Designing a minibinder against a Kurthia molybdenum cofactor guanylyltransferase

The target is a probable molybdenum cofactor guanylyltransferase from Kurthia, and the sequence used may be one domain of it.

Target sequence: MNITGVILAGGKSSRYGKPKMFERFRGRPLYKVAVDAFEKNALPVVIATNETLLSHFSDENVTFITEQTPHEGPLYALTHVMEQVESDWYFVVAADMPFIDAAFIATLCRQITANCDAVIPTSNDNWQPLAALYHRRALEQAKQALFDNQRSMRALLHQVRVSFVEMNDTTTFLNINAVEDWPQGDKGDNK

The site takes in the target's first few residues, a helix end and loop running from Glu39 to Pro44, another loop at Glu60 and Asn61, and a helical face from Ala102 to Arg110. The binder has 65 residues, forming a short opening loop and two helices.

Starting binder: SLDPFSPEYKEFILANIRRRLSQYRRKIRSDARRGASPRIQRKTRDEFRRFKRLAKRIEAELKAQ

Predicted structure:
């Protein structure tokens, strides 16, 4: 059973500069947190991004998949990866999750069963579709959702067999918000 | 919940490494047949050797437990 790590890195630039995923977190660009977590599990890594962002990534032993139409959302990005990269399962993470780690990845992978098309962490009905597993069988439903002009991961999840995994610790799923990283307004850009 | 030092976690890692080793073996042969650049062939072989060493280390750890 092949599992491929997929980092969704095609987000819009923040209004204050380049996306937060390139800002340093504990001595490295934020997106590398996920790269390192996948590599600790010996999983191959794909970064799904666009041409305007590609030059900001350092060279790694990772595969880059660039979307032809930027800013189409996470479902489009995943579908594009599934069409170009052969795997049984795709472990999808957003590029701006500083607390993704190797243990979480391994824990969720162990919840894979033969009778599901997605494995989704949840805590009190808060689904985490951008820190989750998707099987290649979901590709046709993903294409259908995109054809119907639905671009959210939730639209896909309504069409497939989902295994929800209750997670007690929600720290893993925290994002870094670009605007809220400003404790003071003296950064100079709105004065 | 999975202990990163547990035998179950090490077995998961080892299974992934073995899949990577299989992929790299195929790529080494394909790259040689297609005449890929020396830099690409060297990089692929270096990754294969790195994963092979890691597999041996994890196998030894599992045997000791």
């Amino acid at each position: 059973m092949n599992i491929t790590g997929v980092i969704l890195a095609g987000g819009k630039s923040s209004r204050y500069g380049k996306p937060k995923m390139f800002e340093r977190f504990r001595g490295r660009p934020l997106y590398k947190v996920a790269v390192d977590a996948f590599e600790k599990n010996a999983l191959p890594v794909v970064i799904a991004t666009n041409e305007t962002l590609l030059s900001h990534f350092s060279d790694e032993n990772v595969t880059f998949i660039t979307e032809q139409t930027p800013h189409e959302g996470p479902l489009y990005a995943l579908t594009h990866v599934m069409e170009q990269v052969e795997s049984d399962w795709y472990f999808v993470v957003a590029a701006d999750m500083p607390f993704i780690d190797a243990a979480f990845i391994a824990t969720l992978c162990r919840q894979i069963t033969a009778n599901c098309d997605a494995v989704i962490p949840t805590s009190n009905d808060n689904w985490q579709p951008l820190a989750a597993l998707y099987h290649r069988r979901a590709l046709e439903q993903a294409k259908q959702a995109l054809f119907d002009n639905q671009r959210s991961m939730r639209a896909l999840l309504h069409q497939v067999r989902v295994s929800f995994v209750e997670m007690n610790d929600t720290t893993t799923f925290l994002n870094i918000n670009a605007v809220e990283d400003w404790p003071q307004g003296d950064k100079g850009d709105n004065k | 919940s999975l202990d990163p030092f547990s035998p179950e976690y090490k077995e998961f890692i080892l299974a992934n490494i073995r899949r990577r080793l299989s992929q790299y073996r195929r790529k080494i042969r394909s790259d040689a047949r297609r005449g890929a650049s020396p830099r690409i062939q060297r990089k692929t072989r270096d990754e294969f050797r790195r994963f092979k060493r890691l597999a041996k280390r994890i196998e030894a750890e599992l045997k000791a437990q």

All structures and outcomes here come from computer prediction, and none is measured. Each step makes one replacement in the template, meaning the best binder so far. Replaced residues always belong to the binder.

The first step is Leu54→Trp, which is predicted to stabilize the complex. Leu54, in the second helix, makes no lasting contact, whereas tryptophan lies against the target's Lys40 and Ala42. Its broad indole ring probably spans a gap that leucine cannot, covering the alanine methyl and the nonpolar part of the lysine. This variant becomes the template.

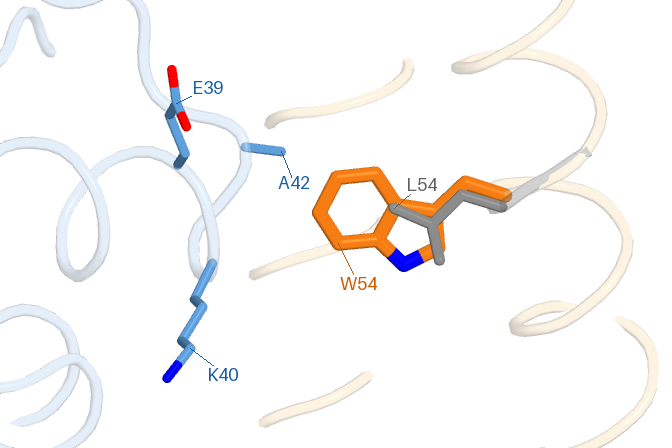
Leu54→Trp near the target's Glu39, Lys40 and Ala42, with the old side chain gray, the new one orange and target residues blue. Dashes in these pictures mark polar contacts in a single prediction; only those that persist from model to model count as bonds in the text.

With Arg20→Asn, predicted engagement of the target wanes. Arg20, in the first helix, rests against the target's Pro44. Asparagine gives that up for a hydrogen bond to the backbone of target Ala42, and the binder's Phe51 loses its contact with the same alanine. The new bond apparently does not repay the lost packing. Arg20 stays.

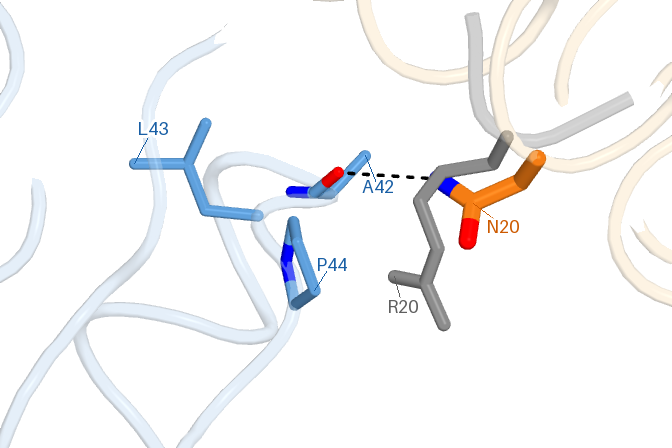
Arg20→Asn with the target's Ala42, Leu43 and Pro44.

The predicted effect of Glu47→Lys on binding is neutral. In the template, this second-helix glutamate only grazes the target's Asn61. Lysine forms a hydrogen bond to it, but the binder's Lys43 loses its bond to the backbone of target Glu60. Gain and loss may cancel, and the template is unchanged.

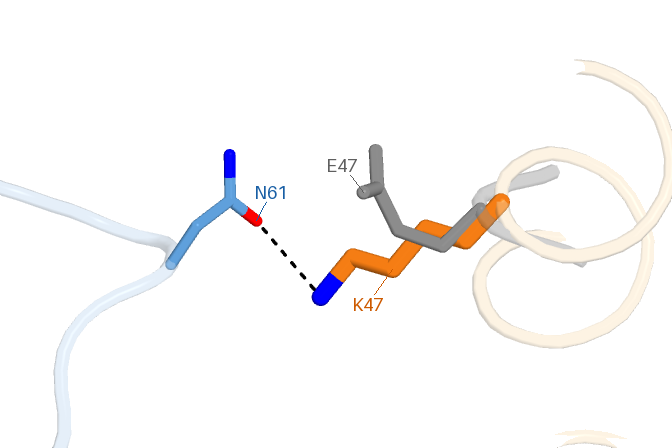
Glu47→Lys beside the target's Asn61.

If Ser1→Ile goes ahead, the template is expected to be roughly matched as a binder. Serine at the tip of the opening loop has no steady partner, while isoleucine settles against the target's Ala103, Phe104 and Thr107. A hydrophobic side chain suits that patch, but contacts made by a mobile chain end may be worth little. Ser1 is kept.

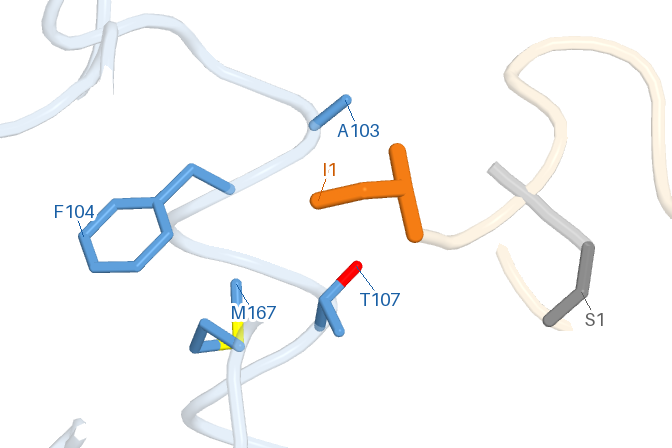
Ser1→Ile with the target's Ala103, Phe104, Thr107 and Met167, the old binder laid onto the new pose.

After Phe12→Ser, the binder is predicted to bind far more loosely. Phe12 projects from the first helix onto the target's Asn41, Ala106 and Cys109, bridging two parts of the site. The serine variant cannot be placed on the target with any confidence, so its contacts are unknown. A small polar group presumably leaves bare the surface that the ring covers. Phe12 stays.

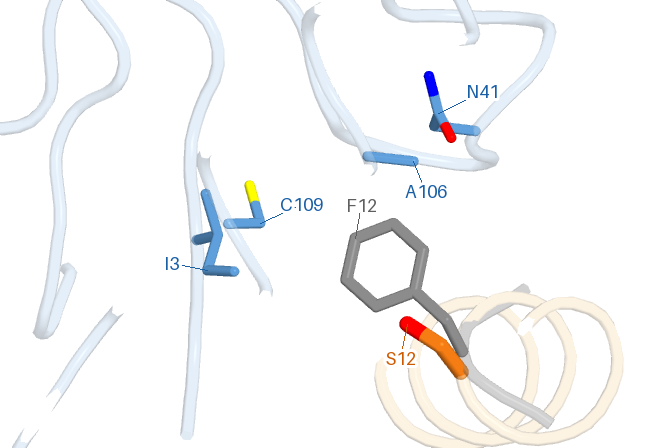
Phe12→Ser with the target's Ile3, Asn41, Ala106 and Cys109, the variant laid onto the earlier design's pose.

Following Ser1→Thr, the binder is expected to hold the target about as tightly as the template does. Threonine's extra methyl group lets it brush the target's Ala103 and Thr107, where serine has no lasting contact. Elsewhere, the binder's Lys43 and Glu47 come to rest against target Glu60 and Asn61, respectively. These additions seem too light to matter, and the replacement is not kept.

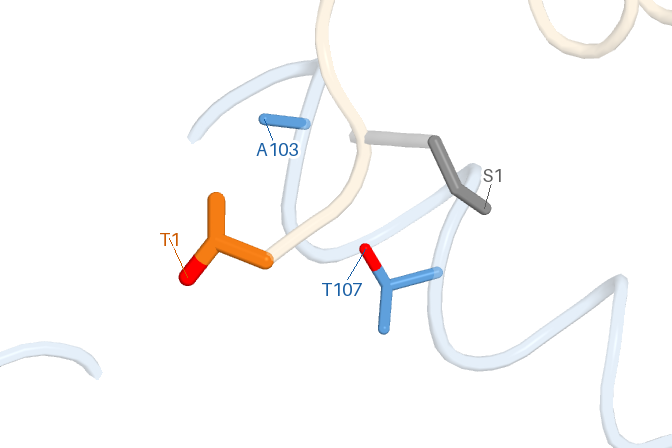
Ser1→Thr with the target's Ala103 and Thr107, the old binder laid onto the new pose.

Ala15→Glu leaves the predicted stability of the complex essentially unchanged. Ala15, in the first helix, has no regular contact with the target, and the longer glutamate just reaches target Met1. The position appears to lie at the rim of the interface, where a charge can stay in water at little cost or benefit. Ala15 remains.

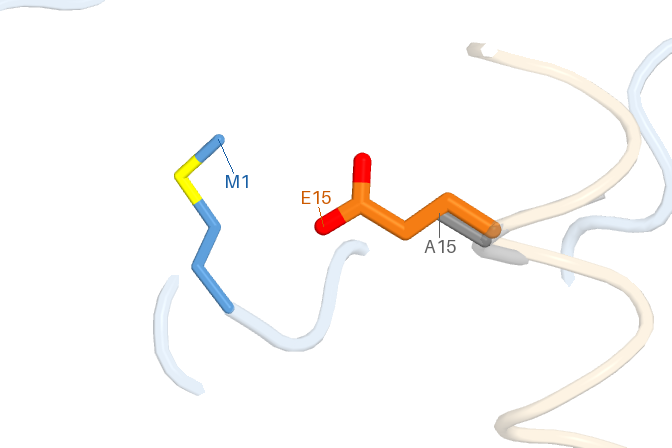
Ala15→Glu beside the target's Met1.

With Phe5→Asn, predicted engagement of the target intensifies. Neither residue makes a steady target contact from this position in the opening loop. The one gain is distant, with the binder's Glu47 nestling against target Asn61, and it does not readily explain the result. A polar residue may suit the loop better than an unused aromatic ring, though that is conjecture. The template now carries Asn5 and Trp54.

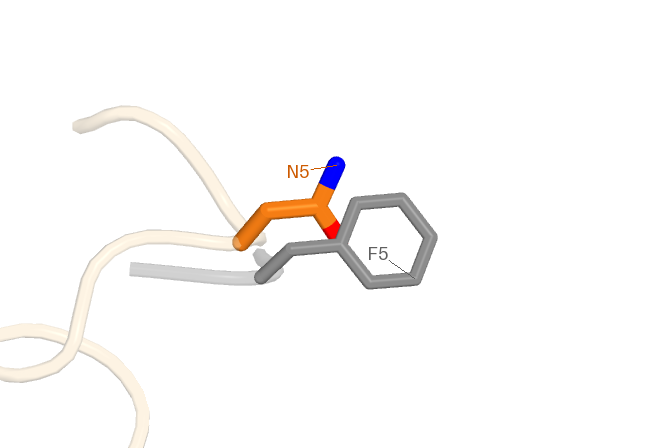
Phe5→Asn, with no target residue close enough to be drawn.

The predicted effect of Ile17→Ala on binding is strongly detrimental. In this template, Ile17 of the first helix only skims the target's Ala42, and alanine does the same. The difference appears at the binder's Trp54, which loses its contact with target Lys40. Isoleucine's bulk may brace the two helices and so position the tryptophan, a reminder that a residue can matter while hardly meeting the target. Ile17 stays.

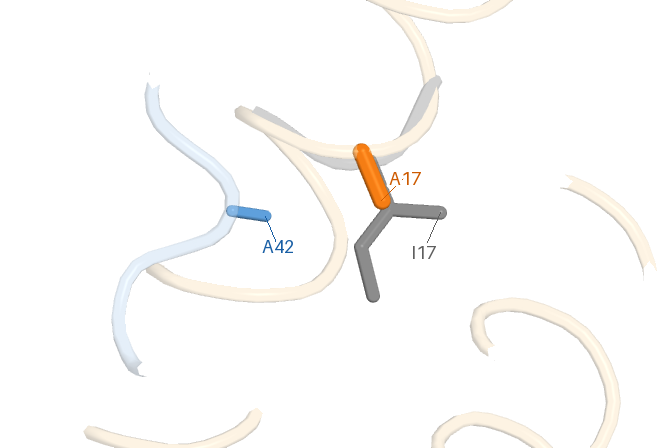
Ile17→Ala beside the target's Ala42.

If Pro4→Glu is adopted, the variant is expected to be about the template's equal. Neither residue has a lasting contact with the target. Proline restricts the backbone and glutamate brings flexibility and charge, yet this spot in the opening loop seems indifferent to the exchange. The template keeps Pro4.

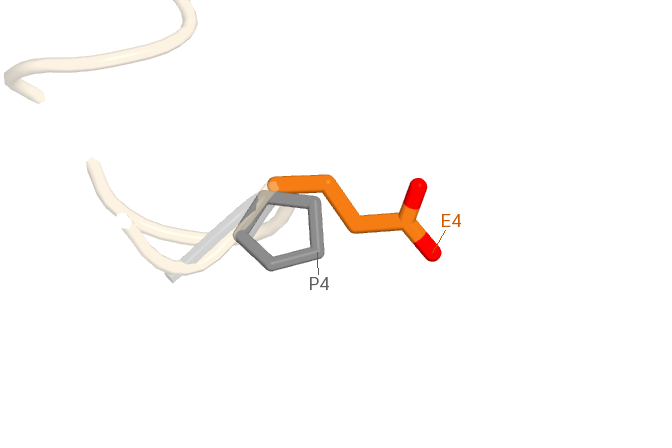
Pro4→Glu, with no target residue near enough to show.

After Lys63→Ala, the binder is predicted to bind much as before. Position 63 is near the end of the second helix and is out of steady contact with either side chain. The binder's Glu47 gains a hydrogen bond to target Asn61, to no evident benefit. The lysine's charge appears dispensable, but the replacement is not carried forward.

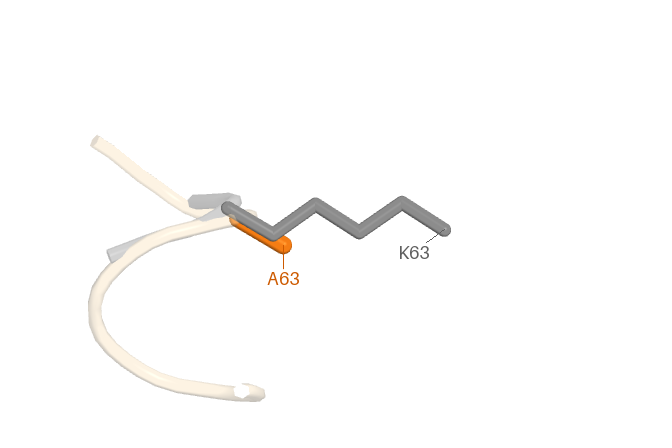
Lys63→Ala, with no target residue within drawing range.

Following Ser22→Ala, the binder is expected to bind about as tightly as the template. Alanine generally favors a helix more than serine does, but neither engages the target from this place in the first helix. Any benefit to the fold does not show in the predicted binding, and Ser22 remains.

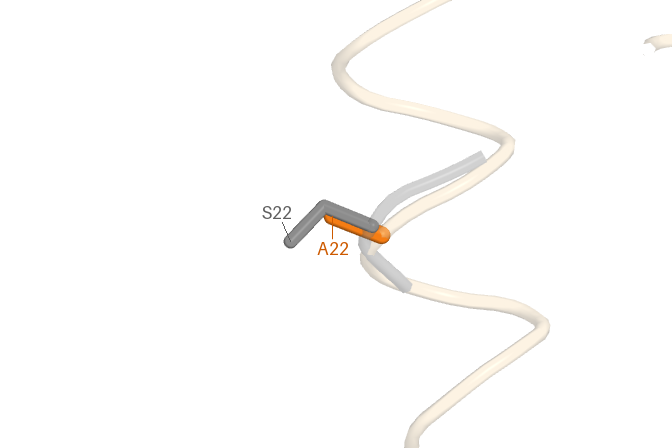
Ser22→Ala, with no target residue close enough to appear.

Tyr9→Phe is predicted to destabilize the complex. Tyr9, in the first helix, lies against the target's Ala106 and makes hydrogen bonds to target Asn41 and the backbone of Ala102. Phenylalanine keeps a ring against Ala102 and Ala106 but forms neither bond, and the binder's Glu47 also slips from target Asn61. Since the side chains differ only by a hydroxyl, that group probably earns its place by tying the two target helices to the binder. Tyr9 stays.

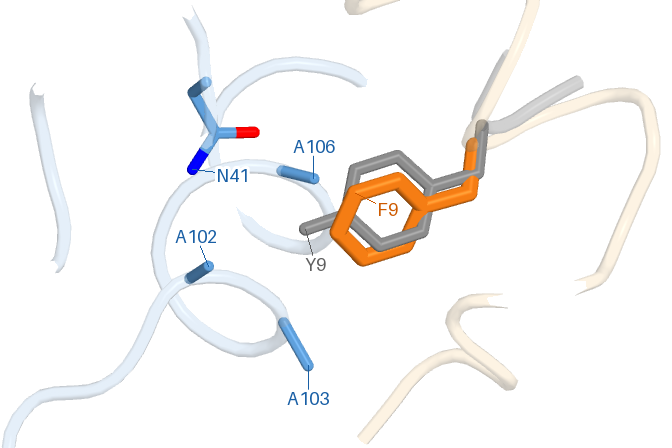
Tyr9→Phe among the target's Asn41, Ala102, Ala103 and Ala106.

With Phe12→Leu, predicted engagement of the target wanes sharply. Leucine retains the contact with target Ala106 but loses those that phenylalanine makes with Asn41 and Cys109. The binder's Tyr9 also loses its hydrogen bond to Asn41, and Glu47 its contact with target Asn61. Taken with the serine result, this suggests that the position needs the reach and flat face of the ring, and that hydrophobicity alone is insufficient. Phe12 is again retained.

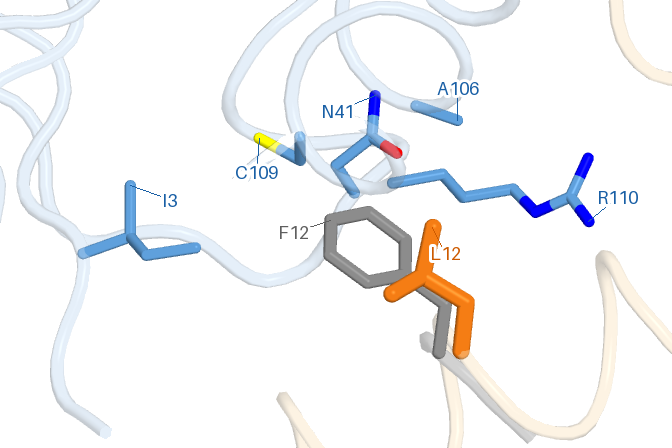
Phe12→Leu among the target's Ile3, Asn41, Ala106, Cys109 and Arg110.

The effect of Arg19→Lys on binding is predicted to be neutral. Arg19, in the first helix, lies along the target's Met1 and Asn2 and donates a hydrogen bond to the Met1 backbone. Lysine keeps the packing without the bond. A long, positively charged side chain seems to suffice, perhaps because water readily replaces a bond at an exposed chain end. The template keeps Arg19.

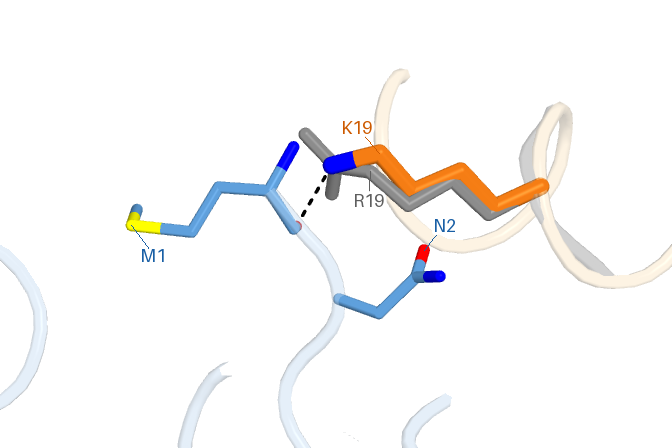
Arg19→Lys with the target's Met1 and Asn2.

If Asn16→Val goes ahead, the template is expected to be by far the better binder. Asn16, in the first helix, forms a hydrogen bond to the backbone of target Asn41 while fitting against Ala42 and Leu43. The valine variant yields no reliable bound structure to inspect. Valine's side chain cannot form hydrogen bonds, and its branching next to the backbone is awkward in a helix, so either could contribute. Asn16 stays.

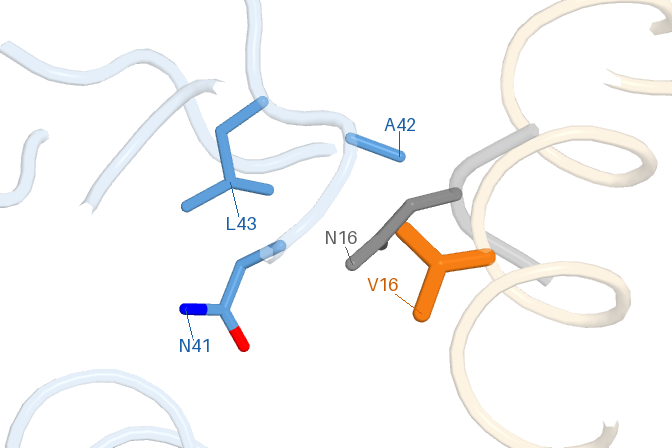
Asn16→Val with the target's Asn41, Ala42 and Leu43.

After Asn16→Thr, the binder is predicted to bind much more loosely. Threonine still touches the target's Ala42 and Leu43, but the bond to the Asn41 backbone is gone. The binder's Arg19 and Glu47 also lose their contacts with target Asn2 and Asn61, respectively. Threonine is polar, yet it shares valine's short, branched shape, so both results suggest a need for the length and geometry of asparagine's amide. The replacement is set aside.

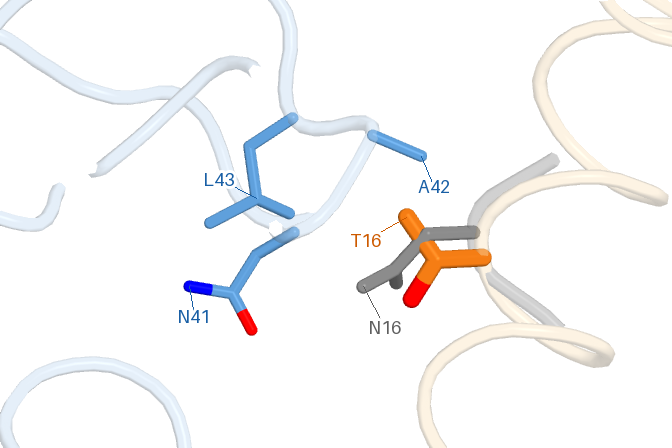
Asn16→Thr with the target's Asn41, Ala42 and Leu43.

Following Ser1→Phe, the binder is expected to bind about as tightly as the template. Serine now glances off the target's Ala103, Phe104 and Thr107, whereas phenylalanine sits against them and reaches Met167. The binder's Leu2 gains contact with target Thr107, while Glu47 parts from target Asn61. As with isoleucine and threonine, extra contact at the chain's tip brings no clear predicted gain. Ser1 stays.

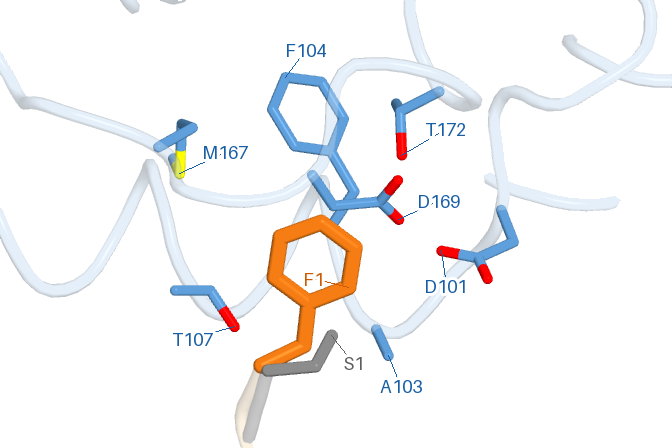
Ser1→Phe near the target's Asp101, Ala103, Phe104, Thr107, Met167, Asp169 and Thr172.

The best design overall carries Phe5→Asn + Leu54→Trp. It is predicted to bind far better than the starting design, and its interface is modelled with confidence.

Final binder: SLDPNSPEYKEFILANIRRRLSQYRRKIRSDARRGASPRIQRKTRDEFRRFKRWAKRIEAELKAQ

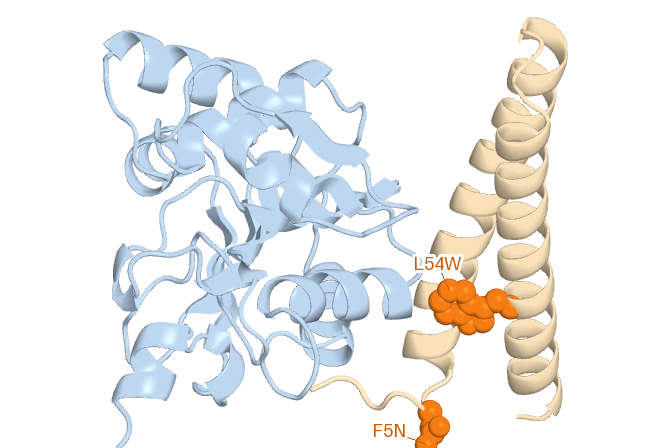
The whole final complex, with the target pale blue, the binder pale orange and the side chains that differ from the start as orange spheres.

The predictions favor a binder that grips the target around Asn41 and Ala42 and on the neighboring helix at Ala106. From the first helix, they favor the aromatic ring of Phe12 across target Asn41, Ala106 and Cys109, the amide of Asn16 bonded to the Asn41 backbone, and the hydroxyl-bearing ring of Tyr9 linking Asn41 with Ala102. They also favor the long Arg20 against target Pro44 and a bulky Ile17, probably as a brace. From the second helix, the large ring of Trp54 covers target Lys40 and Ala42, with binder Phe51 alongside. Asparagine is preferred to phenylalanine at binder position 5, for reasons the contacts leave unclear.

Binder positions 1, 4, 15, 19, 22, 47 and 63 tolerate the replacements tried, and added contact with the target's Phe104 patch or Asn61 brings no dependable gain. What the predictions discourage is shrinking the side chains at binder positions 12, 17 or 20, removing the hydroxyl at position 9, or putting a short, branched residue in place of the amide at position 16.